The starting design is a nanobody modelled against guanylate kinase from Bacillota.

Target sequence: MDKKIIVITGASGTGKTTISKYLKNTYRIPSVITHTTRLPRDGEKNGIDYYFETEDSFFKNHYLEKVEYSGHWYGSSEESLNKTWKKYNTASIVVDTQGAISYKERYGENAIVIFLEVDYDTVAQRLKLRGDDHKRLISRINSDEFLRDLRIPKELEGKSYKIINNDIEITKKRVDQIIKSEKVN

Starting nanobody: QVQLQESGGGLVQAGGSLRLSCAASERIPSSYVMGWFRQAPGREREFLAQINWGSGFTYYAESVKDRTTISRDNAKNTVYLEMNNLNADDTGIYFCAAMLFEYGSEEVEEEYWGQGTQVTVSS

Here is the predicted structure of the unmutated complex.
Amino acid sequence: MDKKIIVITGASGTGKTTISKYLKNTYRIPSVITHTTRLPRDGEKNGIDYYFETEDSFFKNHYLEKVEYSGHWYGSSEESLNKTWKKYNTASIVVDTQGAISYKERYGENAIVIFLEVDYDTVAQRLKLRGDDHKRLISRINSDEFLRDLRIPKELEGKSYKIINNDIEITKKRVDQIIKSEKVN
Amino acid sequence: QVQLQESGGGLVQAGGSLRLSCAASERIPSSYVMGWFRQAPGREREFLAQINWGSGFTYYAESVKDRTTISRDNAKNTVYLEMNNLNADDTGIYFCAAMLFEYGSEEVEEEYWGQGTQVTVSS
């Protein structure tokens, strides 16, 4: 049975985490545990939220993708994916669009890329309705990372599933269709 | 620790313009978003404009976008706010902020604020 990785990507606020949880709860498709050199926050546990590494231990792994952000490293490793694949035929991961390109280049047809998209007005409206400090949340939706990941990159066009996530129940149905068509068990 | 210092406030005549500066004590990393806020007497703090330090991409509050410009000078670690056609409603304390979001999240990880500079618009 071929091993597969479902790669979920898109800008912040497009529902990536919700879809990751849906895959775990409905299909028993686990998320790959990624690595970071930042220290754990209160409530975070090593081997659950991240593998919390030193710089020395971080660079002993073989990364499928990695990024330096604000003085800390983040990445997903072959080692962690292979550990998950020992127990499960299919795993999932949430990455930025550059990470998704790396996964598709590495695994070809065995990387099932799902790009989540919403339009800018929809994201802004959702953030206003939450009742949080929307001024800071509005600032987030225009960060360089958000803008980079807002549109499907050229490298993934024709090689990924694009889902416009304006309604989560419709999005889940599209995910169900993808699971069926890719014969993911 | 990043420390931010605003300058350029003071008394401005209605219809006039302001130009504020905000100097950072250290090199601003490219992942940061720099912004300007203001607080009028008796009101909540209000977002005005932001600039992505790395790319230079800008975003403005709808209420001021037609008369406001944010810019940066990377070499001087300084962000600027220009606002034209001032009126009495523009009176308040103007704050500079630097924000870093958590990797992969919408939550603010680091947040630095200046002390603020008073702008008073007279008729």

Numbering is sequential along each chain, not by an antibody scheme. The nanobody's third binding loop, CDR3, reaches the target's Tyr69 and Tyr74 and several of its arginines. CDR1 touches target Tyr69 and Ser143, while CDR2 lies along the target stretch from Ile138 to Leu147. All structures here are predictions, and the binding outcomes are computed from them rather than measured. Each mutant is compared with its parent, the best design so far.

## Mutant 1: CDR1

Glutamate goes in place of Ser31, which rests on target Tyr69, and methionine in place of Val33, which meets target Ser143. The pair is predicted to strengthen binding, and this becomes the parent.

Glu31 keeps the Tyr69 contact and adds packing and a hydrogen bond to the backbone of target Ser70. Met33 spans target Ser139 and Ser143. Longer reach probably outweighs a hydrogen bond lost by binder Gln50.

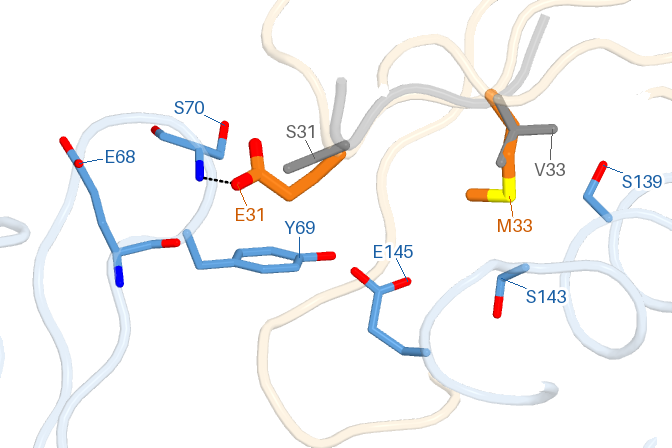
Glu31 and Met33 near target Tyr69, Ser70 and Ser139, with old side chains gray, new ones orange and target residues blue. Only one of the repeated predictions is pictured each time, with dashes for its possible hydrogen bonds; the text goes by what most predictions agree on, which may be fewer bonds.

## Mutant 2: three loops

Leucine goes in place of both Pro29, which grazes target Ser70, and Tyr59, on target Ile138 and Asn142. Serine in place of Glu106 alters contacts with target Gly13 and Arg140, and glutamate in place of Val108 one with Arg136.

Predicted binding weakens greatly, with no reliable pose. Serine may be too short to keep the hydrogen bond to the Gly13 backbone.

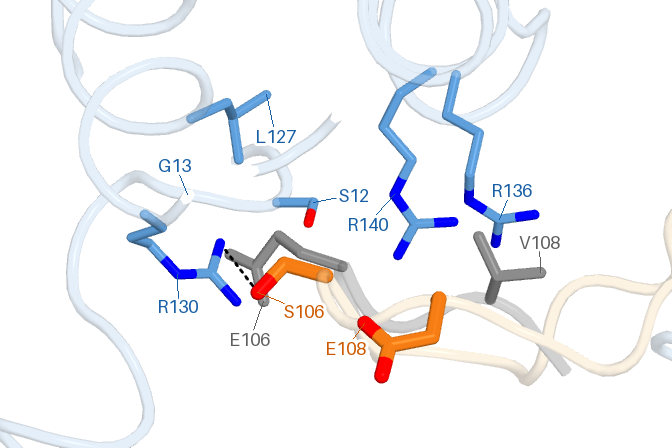
Ser106 and Glu108 with target Gly13, Arg136 and Arg140.

## Mutant 3: CDR1 and CDR2

This mutant has aspartate in place of Glu31, the partner of target Ser70, and tyrosine in place of Gln50, which hydrogen-bonds to target Ser139. It is predicted to weaken binding sharply. Its placement is uncertain, but aspartate could fall short, or the ring could crowd Ser139.

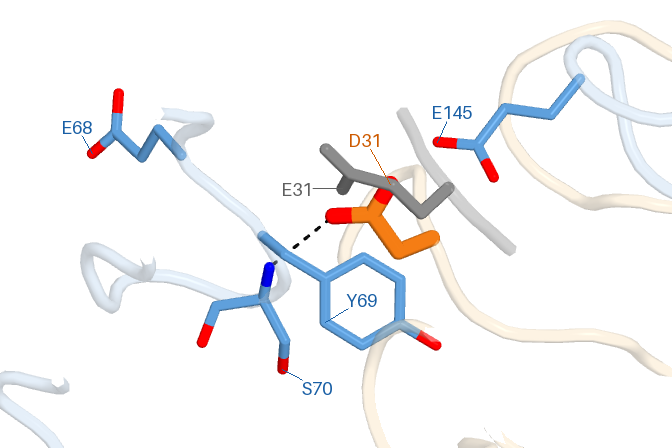
Asp31 with target Tyr69 and Ser70.

## Mutant 4: CDR3

Glutamine goes in place of Leu100, which lies against target Tyr69 and Ser70. Tyrosine goes in place of Phe101, whose backbone hydrogen-bonds to Tyr69 and which touches target Ser139 and Arg140.

These changes are predicted to weaken binding. No dependable pose emerges, though both add polar groups that may be costly to bury.

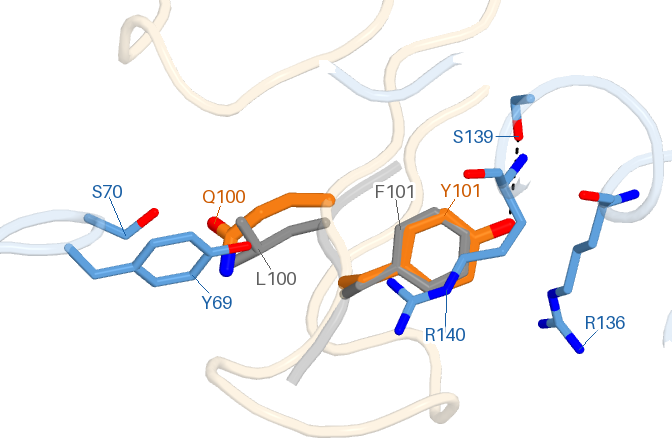
Gln100 and Tyr101 with target Tyr69 and Arg140.

## Mutant 5: two tryptophans

Tryptophan goes in place of both Ser105, whose backbone hydrogen-bonds to target Arg140, and Glu106, the partner of target Gly13. Much weaker binding is predicted, without a settled pose. Two large rings may not fit here.

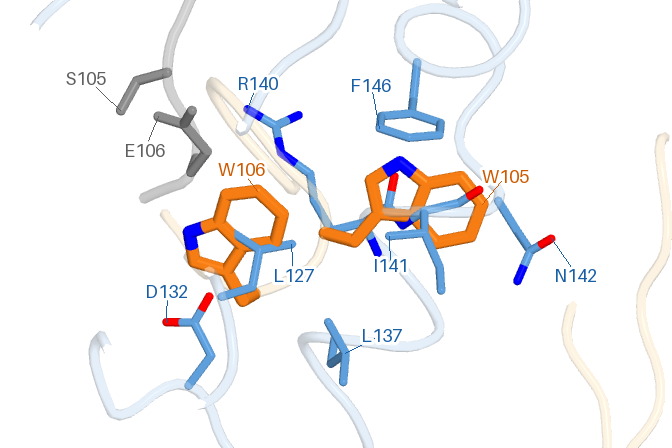
Trp105 and Trp106, laid onto the parent's pose, with target Leu137 and Arg140.

## Mutant 6: the CDR3 rings

Serine in place of Phe101 removes the ring beside target Ser139 and Arg140. Phenylalanine in place of Tyr103 removes a hydroxyl from the ring on target Val67, Tyr69 and Tyr74.

Together they are predicted to weaken binding greatly. Lost packing at 101 is plausible, though the pose is too uncertain to tell.

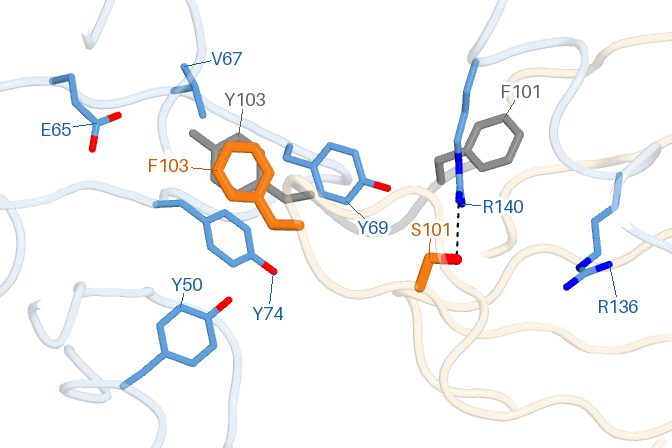
Ser101 and Phe103 with target Tyr69, Tyr74 and Arg140.

## Mutant 7: three loops

Isoleucine goes in place of Met33, on target Ser139 and Ser143, and phenylalanine in place of Asn52, which hydrogen-bonds to target Asn142 and Asp144. Arginine goes in place of Met99, on target Arg136, and glutamate in place of Leu100, on target Tyr69.

Modelled binding is far weaker, and the nanobody finds no clear position. Arg99 might repel Arg136, and phenylalanine cannot supply asparagine's hydrogen bonds.

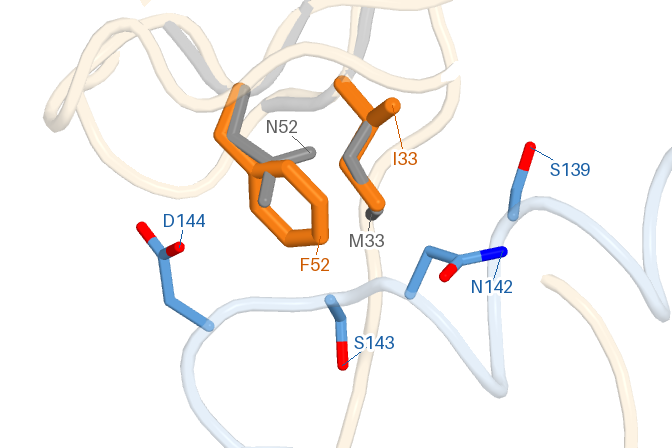
Ile33 and Phe52, laid onto the parent's pose, with target Ser139 and Asp144.

## Mutant 8: two tyrosines

Tyrosine goes in place of both Ser105, beside target Arg140, and Glu111, which forms a salt bridge with target Arg136. This is predicted to weaken binding substantially. With no trustworthy pose, added bulk and the lost charge pair both remain possible causes.

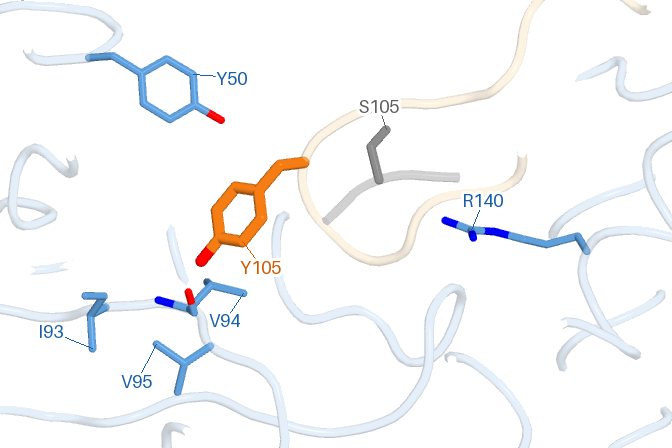
Tyr105, laid onto the parent's pose, with target Val94 and Arg140.

## Mutant 9: positions 101 and 106

Histidine goes in place of Phe101, on target Ser139 and Arg140, and threonine in place of Glu106, bonded to target Gly13. Predicted binding falls steeply and the pose is unresolved. A smaller, more polar ring or the missing carboxylate could be responsible.

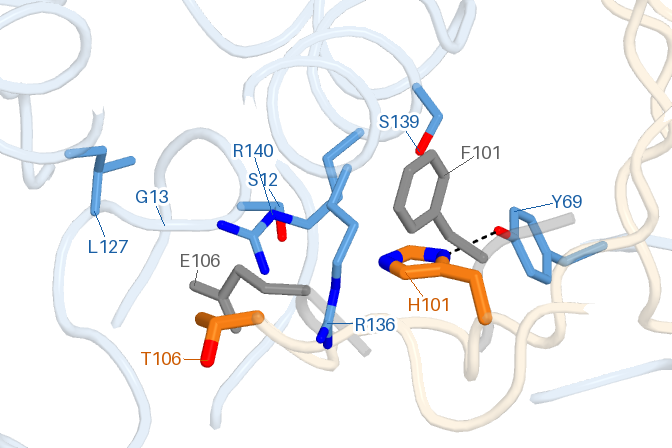
His101 and Thr106 with target Gly13 and Ser139.

## Mutant 10: positions 32 and 105

Here glycine stands in place of Tyr32, which only brushes target Ser70, and aspartate in place of Ser105, backbone-bonded to target Arg140. The pair is predicted to weaken binding greatly, leaving no reliable pose. The old contacts do not explain this; glycine may loosen CDR1.

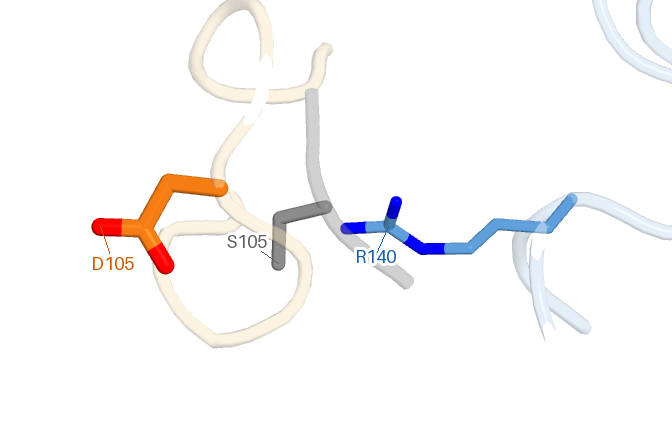
Asp105 with target Arg140.

## Mutant 11: three loops

Glutamine in place of Glu31 and serine in place of Leu100 alter two contacts with target Tyr69 and Ser70. Leucine goes in place of both Tyr59, on target Ile138, and Phe101, on target Ser139.

A large loss of binding is predicted. The pose is undetermined, but three smaller side chains probably cover less surface.

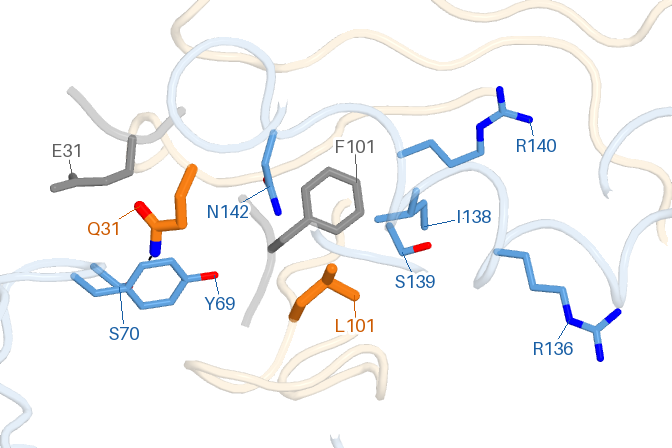
Gln31 and Leu101 with target Tyr69, Ser70 and Ser139.

## Mutant 12: positions 101 and 103

Leucine in place of Phe101, beside target Ser139, now accompanies aspartate in place of Tyr103, on target Val67, Tyr69 and Tyr74. Binding is predicted to be much weaker, with no clear pose. A small charged group seems poorly suited to that largely aromatic patch.

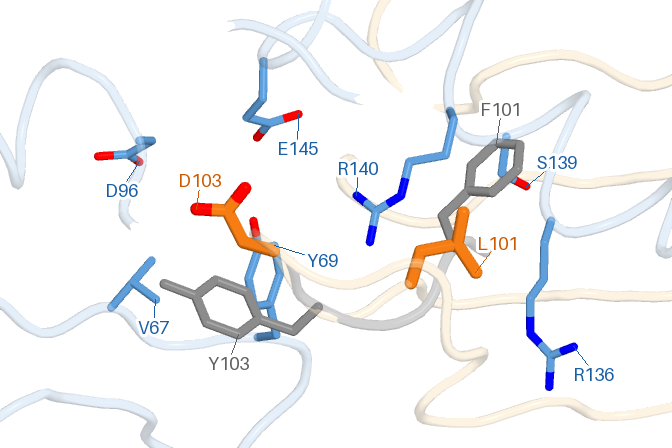
Leu101 and Asp103 with target Val67, Tyr69 and Ser139.

## Mutant 13: two leucines

Leucine goes in place of both Gly104, which has no consistent target contact, and Glu109, which forms a salt bridge with target Arg41. The changes are predicted to strengthen binding, and both pass into the new parent.

Leu104 meets target Val95 and Asp96, and Leu109 lies against target Arg38 and Arg41. The nanobody shifts, bringing its Phe37 and Phe47 onto target Leu137 while its Gln50 and Asn52 lose hydrogen bonds. New packing probably repays the lost polar contacts, since even arginine offers a nonpolar stem.

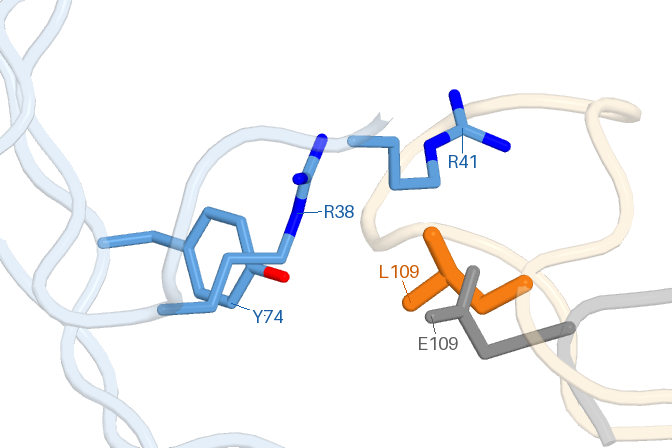
Leu109 with target Arg38, Arg41 and Tyr74.

## Mutant 14: two aspartates

Aspartate goes in place of both Ser105, now without a regular partner, and Glu102, which pairs with target Arg38 and hydrogen-bonds to target Tyr50 and Tyr74. This is predicted to weaken binding severely.

Asp102 keeps the salt bridge but loses the Tyr50 bond and the packing against Tyr74, while Asp105 merely skims target Ser12 and Arg140. The pose moves, and the framework contacts with target Leu137 disappear. Shorter reach at 102 may contribute.

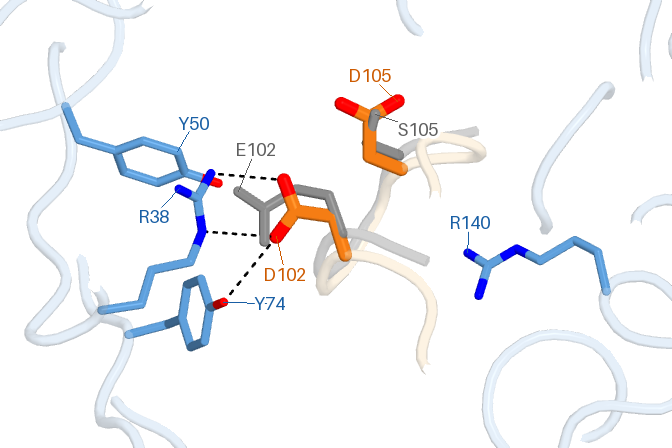
Asp102 and Asp105 with target Arg38, Tyr50 and Arg140.

## Mutant 15: positions 100 and 103

Phenylalanine goes in place of Leu100, on target Tyr69 and Ser70. Aspartate goes in place of Tyr103, which covers the aromatic patch and now hydrogen-bonds to target Asp96.

Predicted binding drops sharply, without a dependable pose. Aspartate gives up the ring and might repel Asp96.

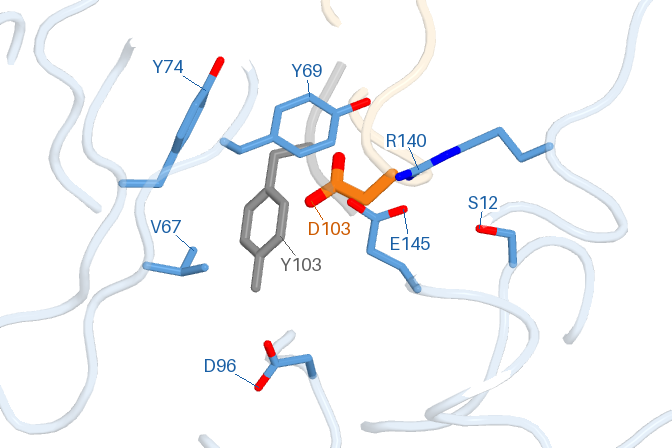
Asp103, laid onto the parent's pose, with target Tyr69, Tyr74 and Asp96.

## Mutant 16: three loops

Phenylalanine goes in place of Pro29, which lacks a steady contact, and glutamate in place of Asn52, which grazes target residues 142 to 144. Tryptophan goes in place of Phe101, on target residues 138 to 140, and aspartate in place of Glu106, bonded to target Gly13. The set is predicted to strengthen binding and is kept.

Phe29 reaches target Ser70 and Gly71, and Glu52 forms a salt bridge with target Arg140. Trp101 covers target Leu137, Ile138 and Ser139, while Asp106 preserves the Gly13 bond. Any of these could contribute.

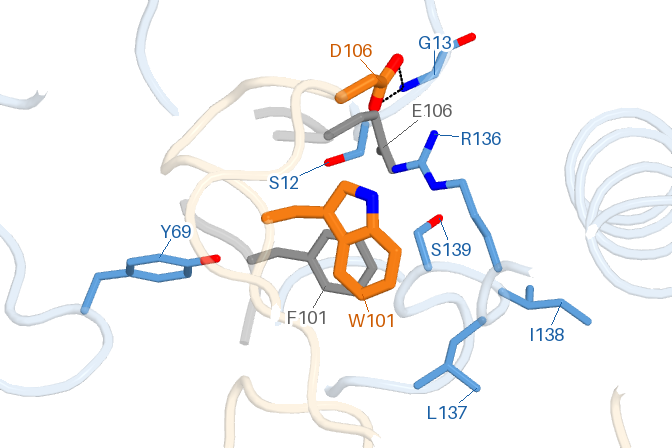
Trp101 and Asp106 with target Gly13, Tyr69 and Leu137.

## What the predictions favor

Mutant 16, which also carries the changes from mutants 1 and 13, is the best design. It is predicted to bind far more strongly than the start, with moderate confidence in the modelled interface.

Final nanobody: QVQLQESGGGLVQAGGSLRLSCAASERIFSEYMMGWFRQAPGREREFLAQIEWGSGFTYYAESVKDRTTISRDNAKNTVYLEMNNLNADDTGIYFCAAMLWEYLSDEVLEEYWGQGTQVTVSS

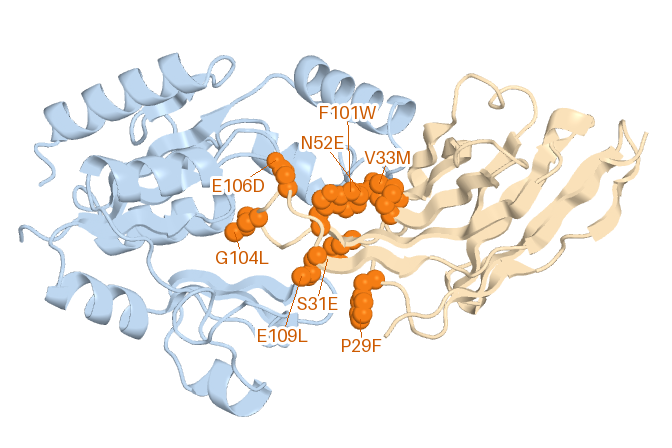
The final complex, with the target pale blue, the binder pale orange and side chains that differ from the start as orange spheres.

The predictions favor a CDR3 rich in nonpolar surface: Leu100 and Tyr103 around target Tyr69, Trp101 on target residues 137 to 139, Leu104 by target Val95, and Leu109 along target Arg38 and Arg41. In CDR1, Phe29 and Met33 extend the packing. Acidic side chains suit sites with specific partners: Glu31 with target Ser70, Glu52 with Arg140, Glu102 with Arg38, and glutamate or aspartate at 106 with Gly13.

The predictions disfavor polar residues at binder position 100, smaller ones at 101, aspartate at 102 or 103, bulky or acidic ones at 105, and losing the acid at 106. Every mutant combines changes, so each of these preferences remains an inference.